Fitting a minibinder to an AIP3-domain-containing protein

The starting design is an 87-residue minibinder that lays its third helix against a helical face of its target, an AIP3-domain-containing protein or possibly one domain of it. All structures and binding effects here are computed predictions, not experimental findings.

The target sequence: MAYQQPSAPGLAPPSARPLPDVPTAVSTLCDTTRRLEESLRRWAALEISENDVSDVFVSVGNSFHEMLAAFAAYGIDMREVHGFLQDLRTLLEECLSEDPTPENFGYLMPRVRTIIASLLRGLRAKQSIYWQAVHSLGRGGSSVAGRPGSGAGSRSSSGSERYR

The starting binder: MSSSEREFSRLLALIIKLLEAPDEDEEEFIEELAEQMDVSTFLEVFQLLMHYWFQVDPKDYKKGSKGGRAEVIKELRKVLKESFKKQ

Computed backbone of the complex, before any changes:
Amino acid sequence: MAYQQPSAPGLAPPSARPLPDVPTAVSTLCDTTRRLEESLRRWAALEISENDVSDVFVSVGNSFHEMLAAFAAYGIDMREVHGFLQDLRTLLEECLSEDPTPENFGYLMPRVRTIIASLLRGLRAKQSIYWQAVHSLGRGGSSVAGRPGSGAGSRSSSGSERYR
Amino acid sequence: MSSSEREFSRLLALIIKLLEAPDEDEEEFIEELAEQMDVSTFLEVFQLLMHYWFQVDPKDYKKGSKGGRAEVIKELRKVLKESFKKQ
């Protein structure tokens, strides 16, 4: 694939294996996003450096990817929110190239709100499908028509089991 | 003042509409809501919405269980009151 970038060499510290469930992953993303907003406020007040803001942004990226993985474990595609990190990154690169002033912070916030509102909309669209998946799994999966209890609980693509 | 109390009631009603809005209306509504509060308050509202949407089973809400909806609205009132007091 042409895009084989190190898939986040600075972003993907080894995750211990167990992914958080959806409620926990979404809550963690809320927490890191609030930390990012606070870090931008402190940067504009000359309390912390650009590197400190960038470190918080890494945390947002990690929690966002964990959220995507948590939804994907339920078979839920989150295509609607895939632009979140790139939009934030673009915004931060523009912002941090300016002087840290209250005026520049004030111009930034409407764009931050727009990005957060877009994320909110995408997550709202997934509430009902998430609970449908939760209820289906609560039935043991094996008896649910069509869904063979996920003997595919391993979730890897079916073709890879051959040589493993 | 009456202006502040009227604004509080309007914001609360908008957020409750977001909790229950039809799909077609939510796009403009969400963006309008976000413009009516500072980002810090919006992020607190966002967190409450995530709790309601992903931790409260809609079956409990559909059965007329007031605990889930009423609890979220109670916490939302607290967040908005604190925001209005600080400003």
């Amino acid at each position: 694939m042409a895009y084989q970038q190190p898939s986040a060499p600075g972003l993907a510290p080894p995750s211990a294996r167990p992914l958080p469930d959806v409620p926990t992953a979404v809550s963690t993303l809320c927490d890191t996003t609030r930390r990012l907003e606070e870090s931008l406020r402190r940067w504009a007040a000359l309390e912390i450096s650009e590197n400190d803001v960038s470190d918080v942004f890494v945390s947002v990226g990690n929690s966002f990817h964990e959220m995507l993985a948590a939804f994907a474990a339920y078979g839920i595609d989150m295509r609607e929110v895939h632009g979140f990190l790139q939009d934030l990154r673009t915004l931060l690169e523009e912002c941090l190239s300016e002087d840290p002033t209250p005026e520049n912070f004030g111009y930034l916030m409407p764009r931050v709100r727009t990005i957060i509102a877009s994320l909110l909309r995408g997550l709202r669209a997934k509430q009902s499908i998430y609970w449908q998946a939760v209820h289906s799994l609560g039935r043991g999966g094996s008896s649910v028509a069509g869904r063979p209890g996920s003997g595919a609980g391993s979730r890897s693509s079916s073709g890879s089991e051959r040589y493993r | 003042m009456s202006s502040s109390e009227r604004e509080f009631s309007r914001l609360l009603a908008l957020i409750i509409k977001l909790l229950e809005a039809p799909d077609e209306d939510e796009e403009e509504f969400i963006e309008e809501l976000a413009e009516q509060m500072d980002v810090s308050t919006f992020l607190e509202v966002f967190q409450l919405l995530m709790h309601y949407w992903f931790q409260v089973d809609p079956k409990d809400y559909k059965k007329g269980s007031k605990g889930g909806r009423a609890e979220v609205i109670k916490e939302l009132r607290k967040v908005l009151k604190e925001s209005f007091k600080k400003q």

Along that helix, binder Phe42, Phe46 and Met50 cover a hydrophobic strip that includes target Ile116, Leu120 and Leu123, while binder Phe54 nestles among target Val22, Phe71 and Tyr130. The binder's second helix sits beside target Arg121, and the loop after its third reaches target Trp131 and His135. Each variant builds on the running best, initially this design.

If we introduce W53A and Q55N, does modelled binding go down? Binder Trp53 rests on target Leu120, Arg124 and Gln127, and binder Gln55 on target Pro23. No, predicted binding holds steady, and neither edit is kept. The alanine retains target Gln127 and a backbone hydrogen bond to target Trp131, while the asparagine's backbone bonds to that of target Ser143, perhaps offsetting the lost ring.

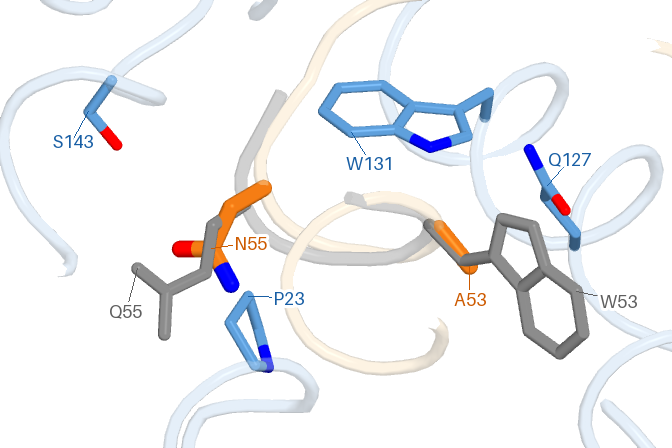
W53A and Q55N near target Pro23, Gln127, Trp131 and Ser143, with the old binder overlaid on the new pose, old side chains gray, new ones orange and target residues blue. In every panel, a dashed line is a polar contact in that particular model; the description keeps to bonds found in a majority of the models.

Does computed binding get worse or better with M50L and G68D? Binder Met50 touches target Val26, Cys30 and Leu123, while binder Gly68 has no lasting contact. Better, the prediction says, and both edits enter the running best. The leucine trades target Cys30 for Leu120, and the aspartate stays off the interface. A branched, less flexible side chain may fit the hydrophobic strip more snugly, though neither edit is tested alone.

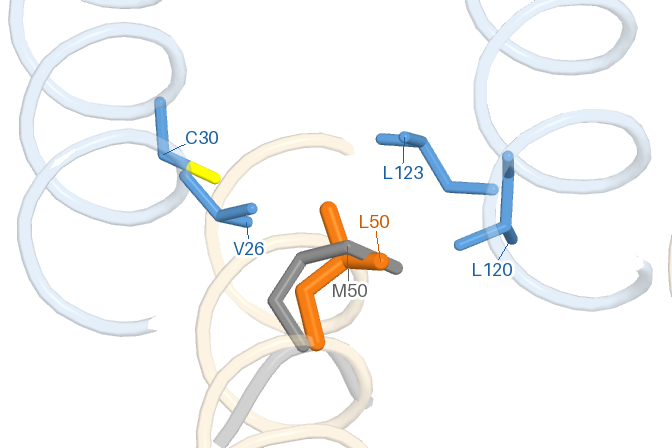
M50L among target Val26, Cys30, Leu120 and Leu123.

Is the variant with F54L and P58K worse than the running best? Binder Phe54 fills its largely hydrophobic pocket, and binder Pro58 lies against target Trp131. Yes, it is predicted to be far worse. The leucine reaches only target Pro23, Val26 and Tyr130, and the lysine meets target Gln127, close to the positive Arg124. An underfilled pocket and charge repulsion could both contribute.

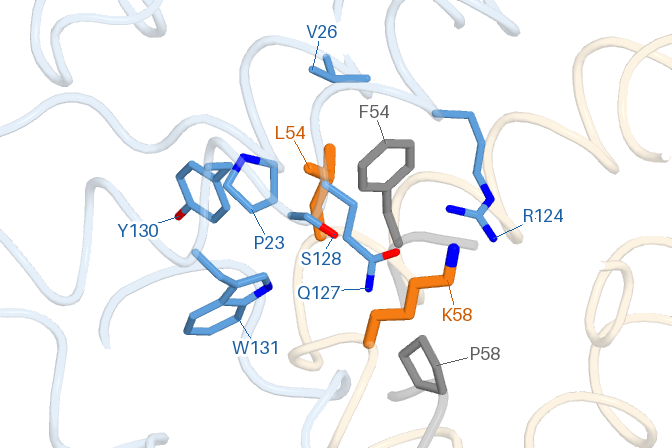
F54L and P58K with target Pro23, Val26, Arg124, Gln127, Tyr130 and Trp131.

What would you expect P22A and Q47R to do, if anything? Binder Pro22 has no stable contact, while binder Gln47 touches target Cys30 and hydrogen bonds to target Asp31 and Arg34. Probably nothing, as modelled, so both are set aside. The alanine grazes target Arg124. The new arginine lies along target Ser27 and Cys30 and forms a salt bridge with Asp31, plausibly an even exchange for glutamine's hydrogen bonds.

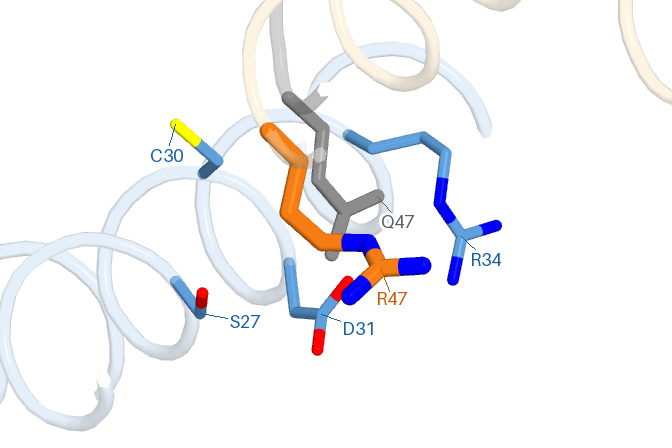
Q47R beside target Ser27, Cys30, Asp31 and Arg34.

Weaker or stronger: the binder with E27D and V39F? Binder Glu27 leans on target Arg121, and binder Val39 on target Glu37, Met109 and Arg113. Neither, in the prediction, and the running best stands. The shorter aspartate hardly reaches target Arg121, and the phenylalanine swaps target Met109 for Ile116. The binder shifts and its Phe42 loses its packing, so gains and losses may cancel.

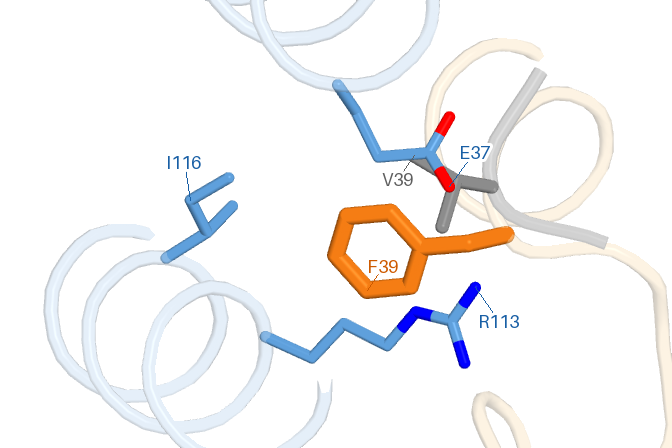
V39F near target Glu37, Arg113 and Ile116, with the old binder overlaid on the new pose.

So if we make Q47H and P58V, is binding expected to fall? These replace the glutamine bonded to target Asp31 and Arg34 and the proline on target Trp131. Yes, predicted binding drops. The histidine keeps the bond to target Arg34 but not Asp31, and the valine only brushes target Gln127 and Trp131. Either loss could matter.

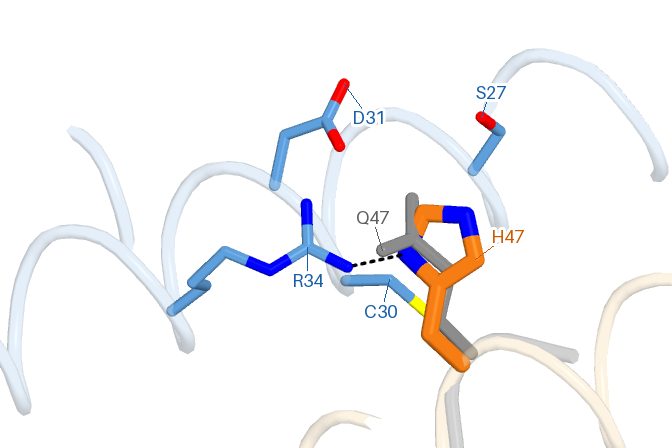
Q47H beside target Ser27, Cys30, Asp31 and Arg34.

Can you tell whether Q47R with F54M makes predicted binding worse or better? The same binder glutamine changes, now along with the ring in the pocket. Most likely neither, by the computation, and the edits are left behind. The arginine touches target Ser27 and Cys30 without a salt bridge. The methionine still reaches target Val22 and Phe71, which leucine did not, suggesting that a long, flexible hydrophobic chain can stand in for the ring.

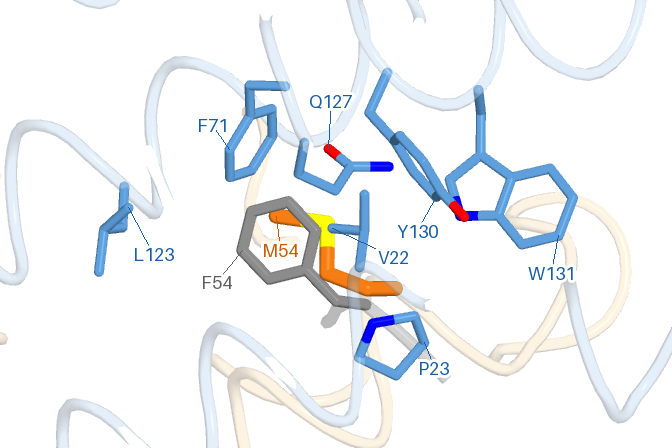
F54M among target Val22, Pro23, Phe71, Leu123, Gln127 and Tyr130.

Is the variant with A34D and D57I expected to bind worse than the running best? Binder Ala34 sits against target Arg113, bonding to it through the backbone, while binder Asp57 touches target Trp131 and hydrogen bonds to His135. Yes, it is predicted to be far worse. The new aspartate gains a salt bridge with target Arg113 and contact with Ala117, while the isoleucine loses the bond to target His135. The contacts hardly explain so large a drop, though crowding a charge between helices may be costly.

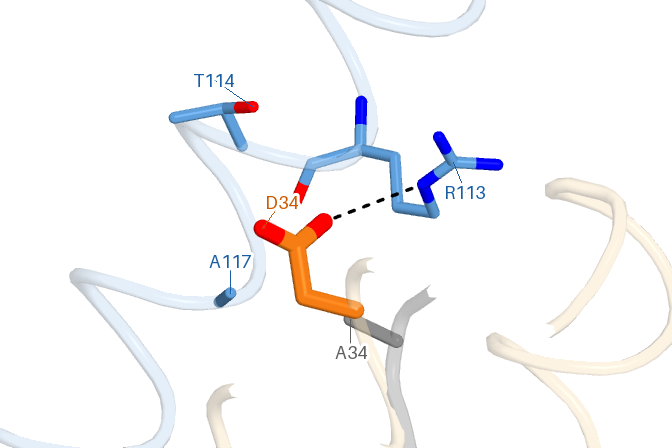
A34D next to target Arg113, Thr114 and Ala117.

What are E31V and F54M expected to do to binding strength? Binder Glu31 forms a salt bridge with target Arg121, and binder Phe54 occupies the pocket. Probably weaken it, according to the prediction. The valine touches target Arg121 but cannot pair with its charge, and this time the methionine misses target Val22 and Phe71. Since F54M was tolerated earlier, the lost salt bridge is a reasonable suspect, but poorer pocket filling may share the blame.

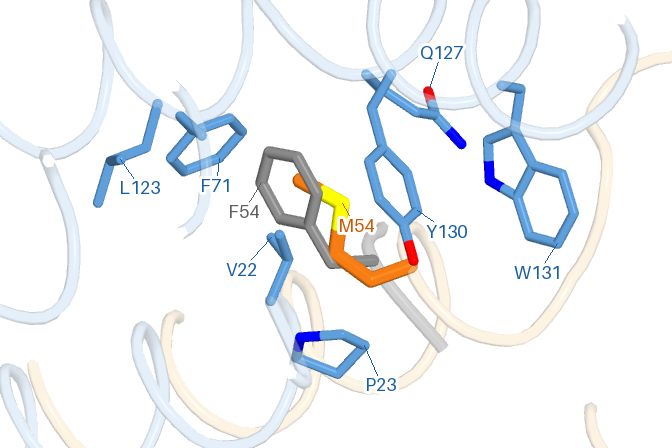
F54M with target Val22, Pro23, Phe71, Gln127 and Tyr130.

Weaker or stronger with L18V and P58Y? Binder Leu18 skims target Arg124, and binder Pro58 rests on target Trp131. Neither, as computed, so nothing is carried forward. The valine remains just as marginal, and the tyrosine finds no lasting partner. The proline's contact therefore looks dispensable.

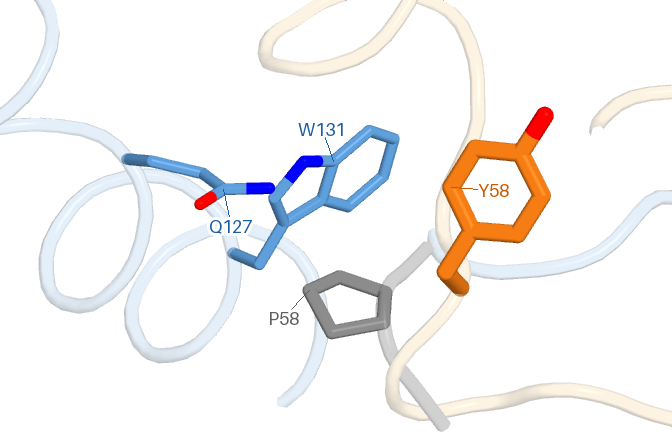
P58Y near target Gln127 and Trp131.

If we introduce P22W and P58F, does predicted binding go down? Of these binder loop prolines, only Pro58 has a steady partner, target Trp131. Yes, modelled binding drops. The tryptophan settles on target Gln127, which the phenylalanine scarcely reaches, and binder Tyr61 loses its hydrogen bond there. That bond also vanished harmlessly in the previous variant, so the cause may instead be bulky rings unsettling the loops.

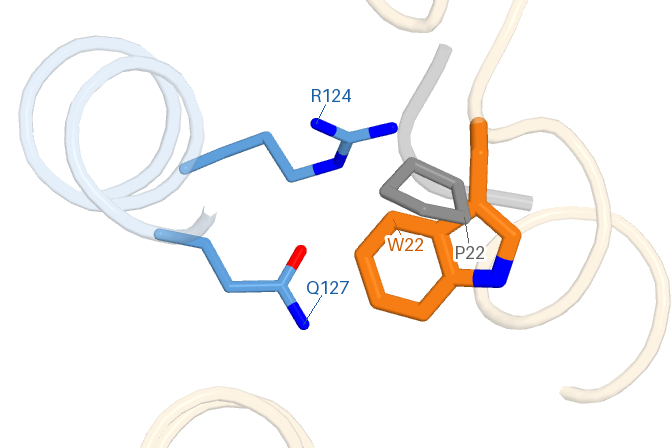
P22W near target Arg124 and Gln127.

Does modelled binding get worse or better with E26A and F42V? In the running best, binder Glu26 forms a salt bridge with target Arg124, and binder Phe42 covers target Ile116 and Ala117. Better, most likely, by the prediction, and both edits are kept. The alanine still touches target Arg124, the valine only grazes target Arg113 and Ile116, and binder Val39 picks up target Val112. The contacts offer no clear explanation, although smaller side chains might let the helices settle more comfortably.

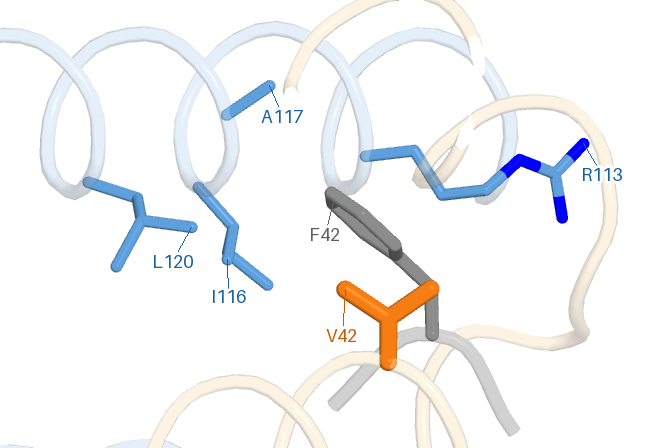
F42V facing target Arg113, Ile116, Ala117 and Leu120.

Is the variant with I30T and D57P worse than this running best? Binder Ile30 lies among target Ala117, Leu120, Arg121 and Arg124, and binder Asp57 bonds to target His135. Yes, its predicted binding is worse. The threonine loses target Arg124, and the proline keeps target Trp131 while the loop lets go of His135. A polar group in a greasy spot could be responsible, as could proline's constraint on the backbone.

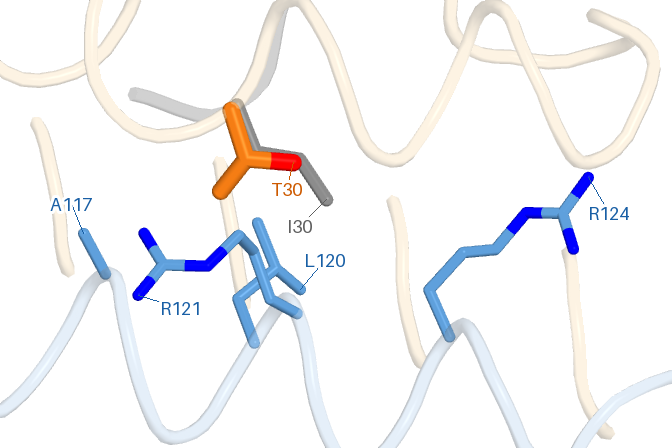
I30T among target Ala117, Leu120, Arg121 and Arg124.

What would you expect from A34G and K74A? Binder Ala34 now lightly touches target Arg113 and Ala117, and binder Lys74 has no steady contact. They are predicted to weaken binding greatly. The glycine brushes only target Arg113, which binder Val39 no longer packs against. Such modest changes hint at a cost within the binder: glycine tends to destabilize helices, and the lysine may support the fold.

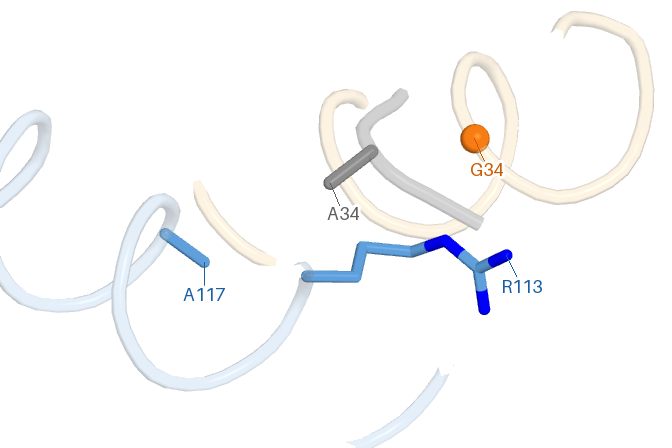
A34G next to target Arg113 and Ala117.

Weaker or stronger: the binder with L18Y and W53V? Binder Leu18 is now off the interface, while binder Trp53 spans target Leu120, Arg124 and Gln127. Weaker, as modelled. The tyrosine just reaches target Arg124, and the valine gives up target Leu120 and a backbone bond to Gln127. Alanine was tolerated here in an earlier background, so valine's poorer fit to a helix, or the added tyrosine, may matter more than lost bulk.

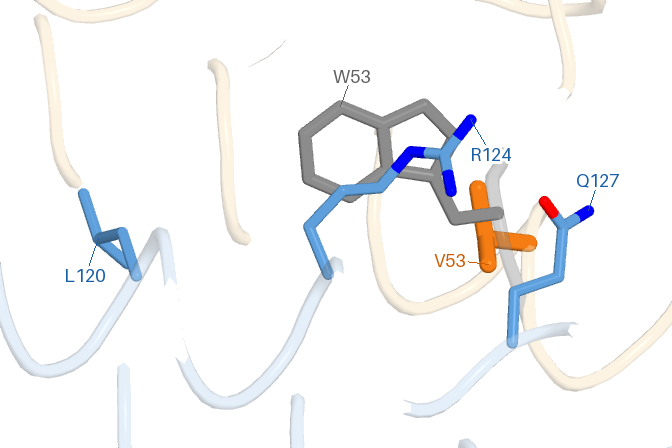
W53V beside target Leu120, Arg124 and Gln127.

So does computed binding go down with S40N and Q47R? Binder Ser40 grazes target Glu37, and binder Gln47 now hydrogen bonds to target Ser27, Asp31 and Arg34. No, it is predicted to hold steady, and the running best is unchanged. The asparagine meets target Arg34, and the arginine again lies along target Ser27 and Cys30. Its long chain may make up in packing what it loses in hydrogen bonds.

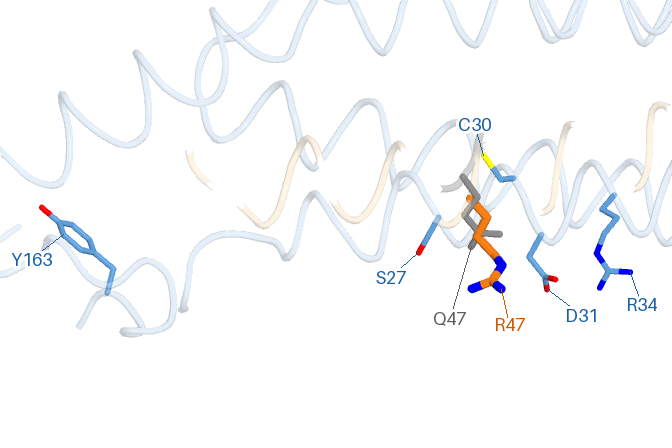
Q47R with target Ser27, Cys30, Asp31, Arg34 and Tyr163.

Is the variant with E27A and D57R worse than the running best? Binder Glu27 touches target Arg121, and binder Asp57 engages target Trp131 and His135. No, it is computed to be equivalent, and is not adopted. The alanine keeps target Arg121 and the arginine keeps target Trp131. The bond to target His135 disappears, suggesting that its loss alone does not explain the earlier drops with D57I and D57P.

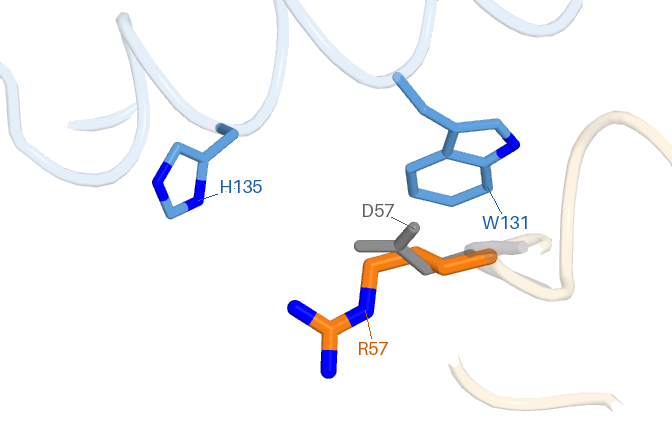
D57R near target Trp131 and His135.

The best design overall carries E26A, F42V, M50L and G68D. It is predicted to bind far better than the start, with a confidently modelled interface.

Its sequence: MSSSEREFSRLLALIIKLLEAPDEDAEEFIEELAEQMDVSTVLEVFQLLLHYWFQVDPKDYKKGSKGDRAEVIKELRKVLKESFKKQ

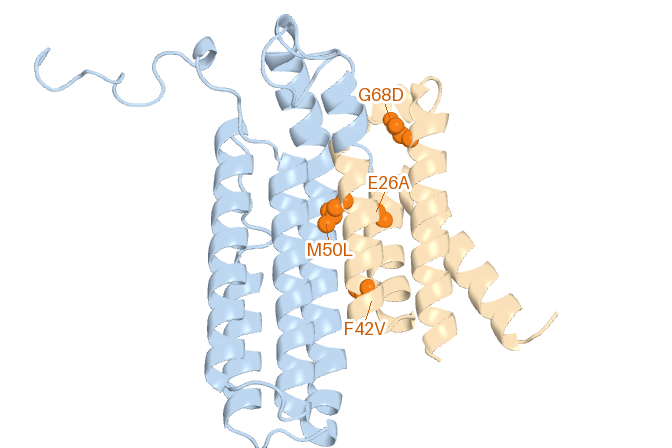
The final complex, with the target pale blue, the binder pale orange and side chains that differ from the start as orange spheres.

The predictions favor a binder whose third helix covers the target's hydrophobic strip with Val39, Leu43, Phe46 and Leu50, and fills the pocket at target Phe71 with Phe54, for which methionine sometimes serves. They also favor a hydrophobic Ile30, an acidic Glu31 and a small, helix-friendly Ala34 on the binder's second helix, and glutamine or arginine at binder position 47, facing target Ser27 and Asp31. More contact is not always better, since the smaller Ala26 and Val42 are preferred as a pair, and binder position 27 appears forgiving.

Because the edits come in pairs, the warnings are inferences. On the binder, the predictions argue most strongly against aspartate or glycine at 34, and against leucine at 54 combined with a positive charge near target Arg124. They also discourage giving up the salt bridge to target Arg121 or making binder position 30 polar.